# Reading the interface between a minibinder and archease

The surface this binder covers on archease, from an Ignavibacteria bacterium, combines a helical face with neighboring loops and strands. It offers charged groups, aromatic rings and exposed backbone to a 64-residue minibinder built from two helices.

Target sequence: MTYKFLDHTADIGIEVIAPDLKQAFIEAIFGLLELIFNKSFKEFDIKNGFEILEIESNDLESLFVDTLNEILFLIDSRKIIPLKPEIIVMSNNTLKLKYNPMNFDYSKFPVQLYVKAVTYHQLEINQSNELTTIKFYLDI

Starting binder sequence: MRELRRRLSALNELEKEVYRAAEAAERENGAIPEELQEALEVLSDELDEVRLAISEEARREARQ

Here is the predicted structure of the unmutated complex.
Amino acid sequence: MTYKFLDHTADIGIEVIAPDLKQAFIEAIFGLLELIFNKSFKEFDIKNGFEILEIESNDLESLFVDTLNEILFLIDSRKIIPLKPEIIVMSNNTLKLKYNPMNFDYSKFPVQLYVKAVTYHQLEINQSNELTTIKFYLDI
Amino acid sequence: MRELRRRLSALNELEKEVYRAAEAAERENGAIPEELQEALEVLSDELDEVRLAISEEARREARQ
């Protein structure tokens, strides 16, 4: 026997539908946050200034994966929830993401699902005249 | 930190290529070769280790 099944217990997927690529990335960030915290952050804000995250990648798929993994880094390593995310510059391999950083601790915002990473497994980014869809999977 | 981030970037690019190769093989042959499956498992473990190291280093730098 020359093949193995992939471990199906590790992956949960998210599908995003938006009018364009910028909004699709933003919806993916909100979807990721909601999956992690079982809470929507779309209506949250904080008056504490902003940060800009700049990402450069080799192609659009890498740009998406790198962006979402930086969101995970903010949560896991800096204990920050990036509120009001806005992409202020975007190309197929660069972006600048502006957000209002909200410090948190796990007692106020318990993690409901630990996400290790966003992966390339079955990653799909489809753009049409009217819609952009992104399907992506998480390593848990 | 810079060395850890360089390693993370290299591992991410390799993971991308292995996933793409695995998907192409599945499309063409109906199955993913065992060596690619093993490569993905090794990469997942290495990525976990590097991400943990980056998180620990970031926490150490924040305390300074």

All structures and binding effects described here are predicted by computation, and none is measured in a laboratory. Each variant is built from the baseline, meaning the best design so far, and compared with it. Every change is in the binder.

## Helix 1 and the target loop around Y120

What does E23->N, in helix 1, do to the starting design?

Predicted affinity increases greatly, and the variant becomes the baseline. E23 hydrogen-bonds to the backbone of target Q122. N23 bonds to the backbone of both Y120 and Q122 and lies against H121 and Q122, while binder E26 gains hydrogen bonds to H121 and Q122. The shorter amide, which can both donate and accept hydrogen bonds, probably suits this exposed backbone better than a carboxylate. The gain comes despite the loss of a salt bridge between binder R20 and target E61.

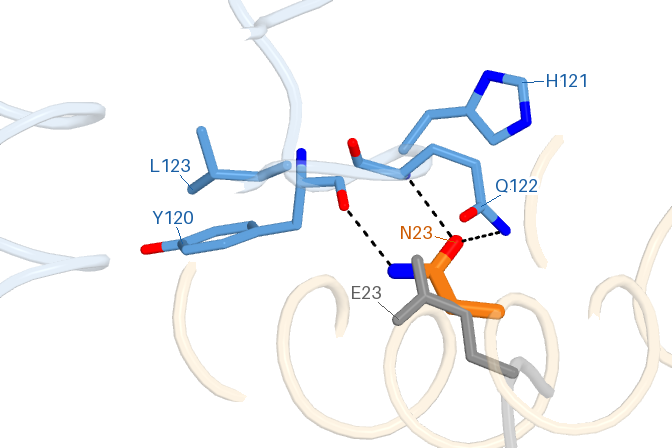
E23->N beside target Y120, H121, Q122 and L123, with the old side chain gray, the new one orange and the target residues blue. Only one of the repeated predictions is pictured each time, with dashes for its possible hydrogen bonds; the text goes by what most predictions agree on, which may be fewer bonds.

How does Y19->S, one turn earlier, fare?

It is predicted to bind much more weakly and is dropped. The binder's tyrosine spans target T119, Y120 and H121, whereas serine reaches only Y120. Binder N23 and E26 also lose contact with H121, suggesting that the ring both covers the loop and helps seat its neighbors.

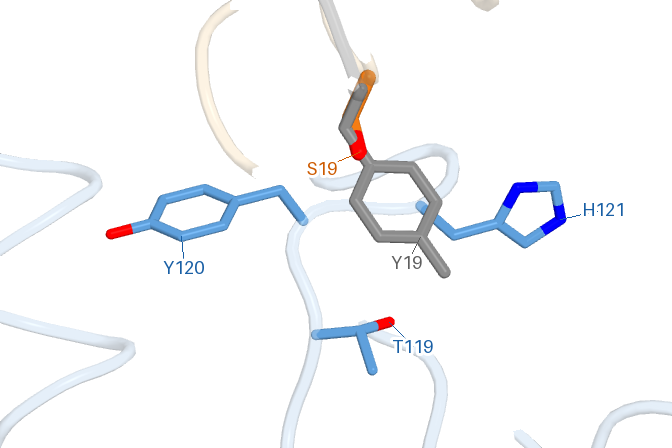
Y19->S beside target T119, Y120 and H121.

## Target F73 and the loop around Q122

What follows from I54->W in helix 2?

Predicted affinity is far lower, so I54 stays. Both side chains rest against target F73, but with tryptophan the salt bridge from binder R5 to target E70 disappears. The bulky indole may displace this end of the binder.

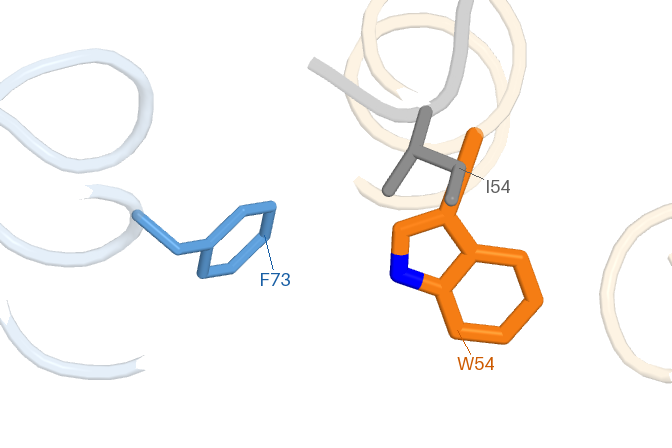
I54->W beside target F73.

How does N23->E/A24->R/S55->F, spanning both helices, compare?

The combination is predicted to be strongly deleterious and is discarded. It removes N23, which grips the target loop, and the S55 hydroxyl, which bonds to target S77. A24 has no stable contact to lose. The variant cannot be placed reliably on the target, so its contacts are unknown and no single change can be blamed.

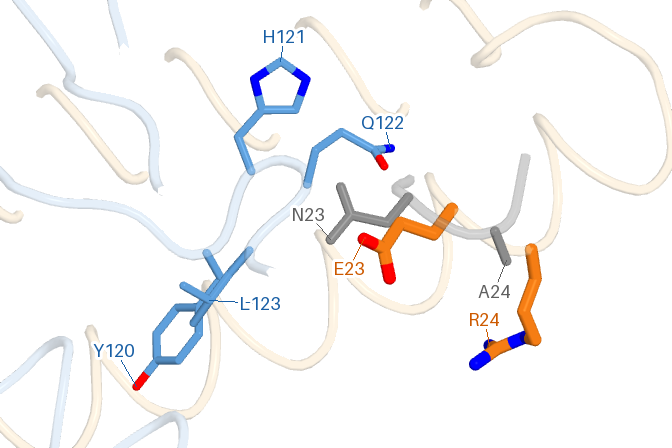
N23->E/A24->R laid onto the earlier design's pose, near target Y120, H121, Q122 and L123.

What about E15->W/N23->D/E26->K, all along helix 1?

This variant is predicted to bind far worse, with no dependable binding arrangement, and the baseline stands. In the baseline, E15 only grazes target T119 and Y120, while N23 and E26 hydrogen-bond to the loop. Aspartate lacks asparagine's side-chain donor, and lysine reverses the charge at 26. Either could disrupt the bonding, though the tryptophan may also contribute.

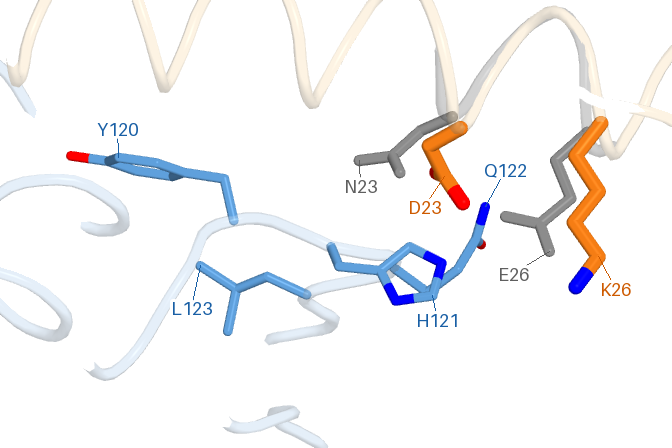
N23->D/E26->K laid onto the earlier design's pose, near target Y120, H121, Q122 and L123.

What is the effect of S9->K/A21->E/A58->V?

Predicted affinity is higher, and all three changes enter the baseline. Positions 9 and 21, in helix 1, make no lasting target contact before or after. In helix 2, A58 scarcely reaches target F73, whereas V58 sits against the ring. Better nonpolar packing is a plausible explanation, but the valine is not tested alone.

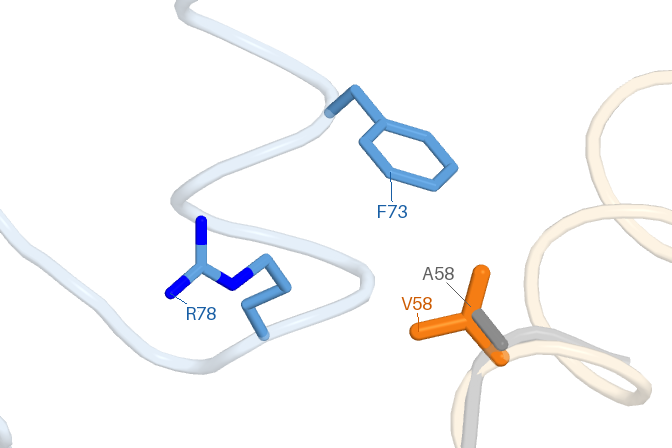
A58->V beside target F73 and R78.

What happens with N23->E by itself?

Predicted affinity decreases sharply, so N23 is retained. Glutamate keeps a hydrogen bond to the backbone of target Q122 but gives up the bond to Y120 and the close fit against the loop. Binder E26 loses its bonds to target H121 and Q122, and restoring the bridge from binder R20 to target E61 does not compensate. This largely mirrors the first variant, suggesting that asparagine organizes the local network.

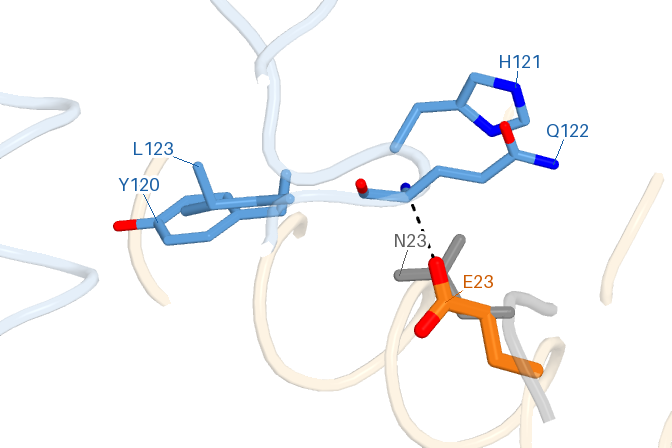
N23->E beside target Y120, H121, Q122 and L123.

How does the design respond to Y19->F/N23->M/E34->R?

Its predicted affinity is much lower, and the changes are set aside. No trustworthy placement emerges, so only the old contacts offer clues. Phenylalanine preserves the ring at 19, and E34, in helix 2, has no regular target partner. Methionine cannot reproduce the side-chain hydrogen bonds of N23, making it a likely but unproven cause.

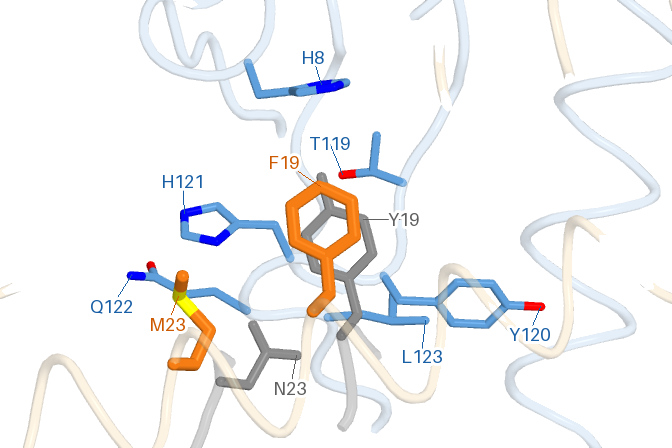
Y19->F/N23->M with target H8 and the loop from T119 to L123.

## Polar positions along helix 2

Does E46->Q alter the prediction?

It is predicted to be neutral, and E46 remains. Neither side chain consistently engages the target, which probably explains why removing the charge matters so little.

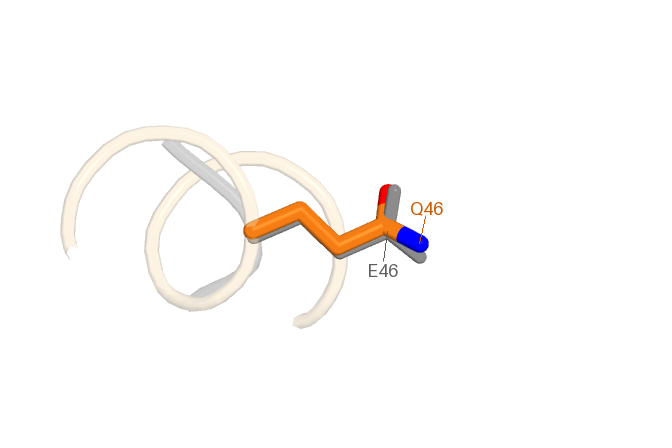
E46->Q, with no target residue near enough to be drawn.

What does S55->K do farther along the helix?

Predicted affinity is about the same, so serine stays. Lysine trades the hydrogen bond to target S77 for packing against D76 and S77 and a salt bridge with D76. It also brings a positive charge near target K79, and these gains and costs may cancel.

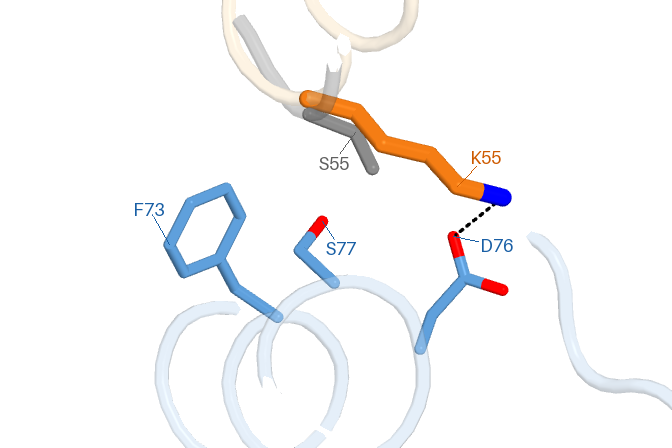
S55->K beside target F73, D76 and S77.

## The target's acidic patch around D59

What comes of K16->R/V18->L/P33->E, in helix 1 and the connecting loop?

The variant is predicted to bind much more weakly and is not kept. K16 forms a salt bridge with target D59, hydrogen-bonds to S62 and leans on Y120. Arginine adds a bridge to E61 but loses S62. Binder E13 also loses its bond to target N58, and N23 loses part of its hold on the loop. Arginine may shift the helix, although the changes at 18 and 33, which lack stable target contacts, could affect the binder's shape.

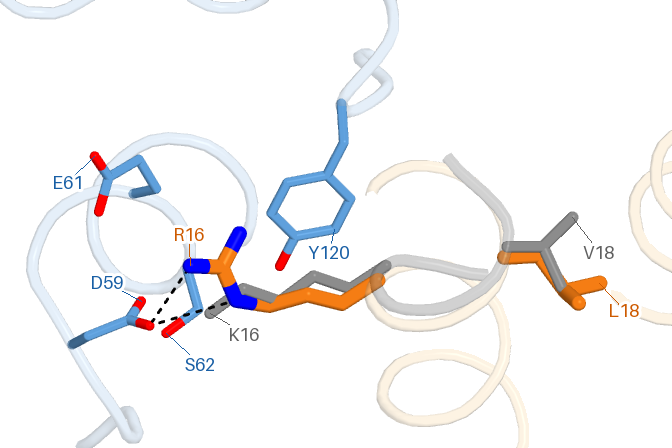
K16->R/V18->L with target D59, E61, S62 and Y120.

And how does E13->R/K16->R/Q37->R fare?

Predicted affinity decreases, leaving the baseline in place. R13 merely brushes target N58, to which E13 hydrogen-bonds. R16 again gains target E61 at the expense of S62, while position 37, in helix 2, stays unengaged. The added salt bridge evidently does not ensure a predicted gain, though neither combination isolates K16->R.

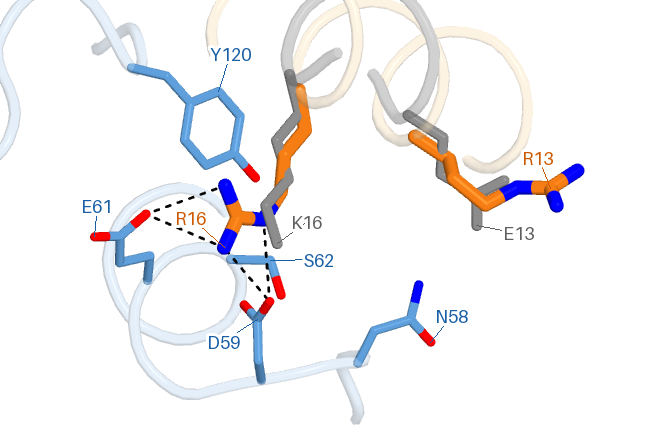
E13->R/K16->R with target N58, D59, E61, S62 and Y120.

## The surroundings of target F73 and Q122

What does I54->M do in helix 2?

The variant is predicted to bind more tightly and becomes the baseline. Methionine, like isoleucine, lies against target F73. The contact differences appear nearby: binder V58 now also meets target S77 and R78, and binder R59 is no longer close to the like-charged target K79. A flexible, unbranched side chain may let the end of the helix settle more comfortably.

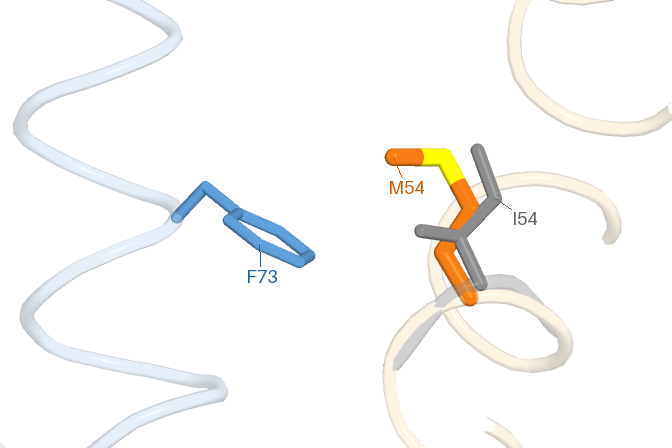
I54->M beside target F73.

How does R27->L, late in helix 1, compare?

Predicted affinity is essentially unchanged, and R27 stays. Arginine and leucine both only skim target Q122, so exchanging a charge for a nonpolar group seems to matter little here.

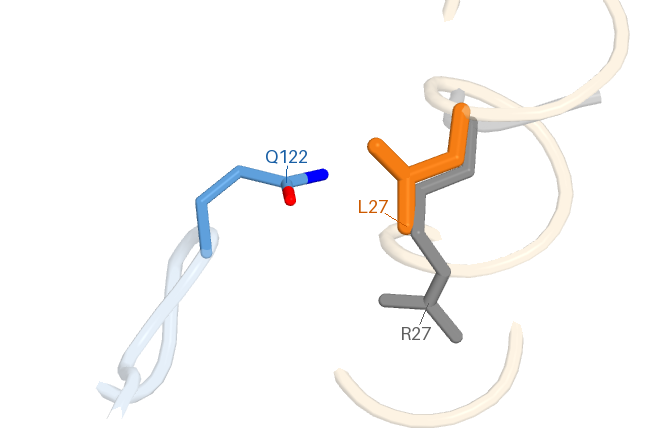
R27->L beside target Q122.

What if the change is R27->T?

This too is predicted to be neutral and is not adopted. Threonine has the same marginal contact with target Q122. Binder V58 loses its packing against target S77 without an evident cost.

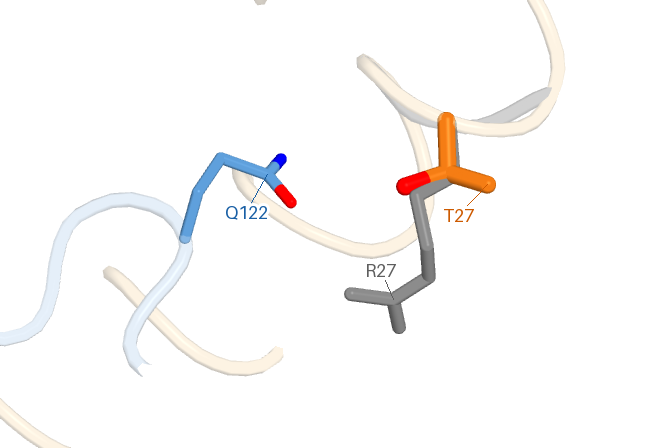
R27->T beside target Q122.

Back in helix 2, what results from M54->W?

It is predicted to bind far worse, so methionine is kept. Tryptophan still meets target F73, but binder V58 loses its packing against S77 and R78, and the bridge from binder R5 to target E70 breaks again. With isoleucine accommodated and methionine preferred, the likely lesson is that this site suits a nonpolar chain but lacks room for a large, rigid ring.

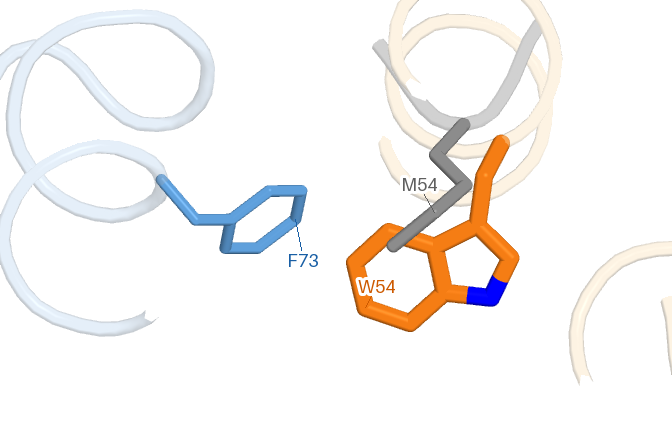
M54->W beside target F73.

## The periphery and the middle of helix 2

What is the combined effect of E17->A/E34->P/E46->Q?

Predicted affinity stays about level, and the baseline is unchanged. None of these positions holds a target contact before or after. Proline can disrupt a helix, but position 34 lies at the start of helix 2, where it is probably easier to accommodate.

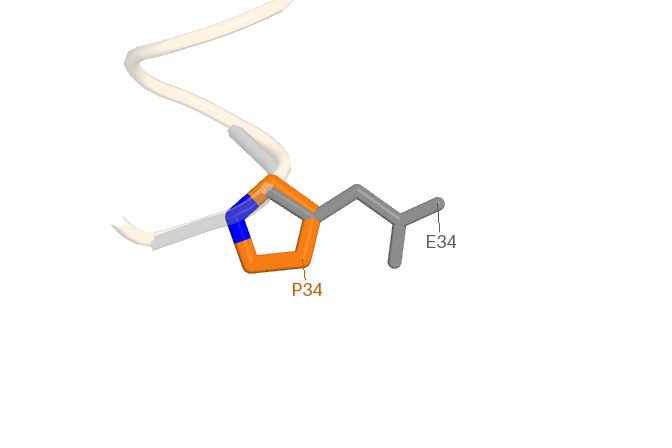
E34->P, with no target residue near enough to be drawn.

What does R51->L do in helix 2?

It is predicted to bind about equally well, so R51 remains. Arginine has only glancing contact with target N69, K116 and A117, and leucine only with K116. Hydrogen bonds appear from binder R27 to target Q122 and from binder S44 to target K116, but bring no clear predicted benefit.

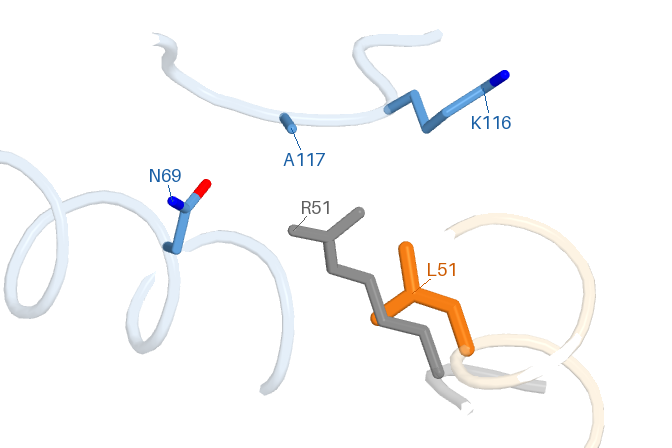
R51->L beside target N69, K116 and A117.

## The whole interface

The best design carries S9->K/A21->E/E23->N/I54->M/A58->V. Its predicted affinity is far higher than that of the starting binder, and its interface is modelled with confidence.

Final binder sequence: MRELRRRLKALNELEKEVYREANAAERENGAIPEELQEALEVLSDELDEVRLAMSEEVRREARQ

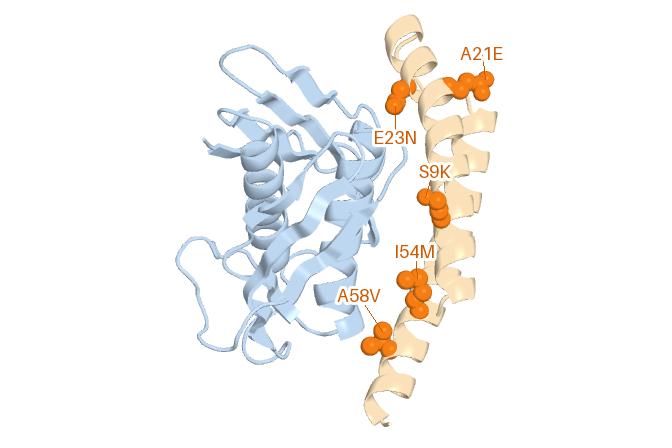
The final complex, with the target pale blue, the binder pale orange and the side chains that differ from the start as orange spheres.

Against the target loop from T119 to Q122, the predictions favor a broad ring at binder position 19, supplied by tyrosine, and a short hydrogen-bonding amide at 23, supplied by asparagine and supported by E26. Against target F73, they favor flexible, nonpolar methionine at 54, with valine at 58 a probable help.

Polar pairs complete the modelled interface, though their individual importance is mostly untested: binder R5 with target E70, E13 with N58, K16 with D59 and S62, S44 with D139, D48 with K116, and S55 with S77. Binder positions 27, 46 and 51 tolerate the replacements tried.

The predictions argue against serine at 19, glutamate at 23 and tryptophan at 54 and, less directly, against other replacements of N23 or arginine at 16. Overall, they favor close fit and well-matched hydrogen bonds over simply adding salt bridges or bulk.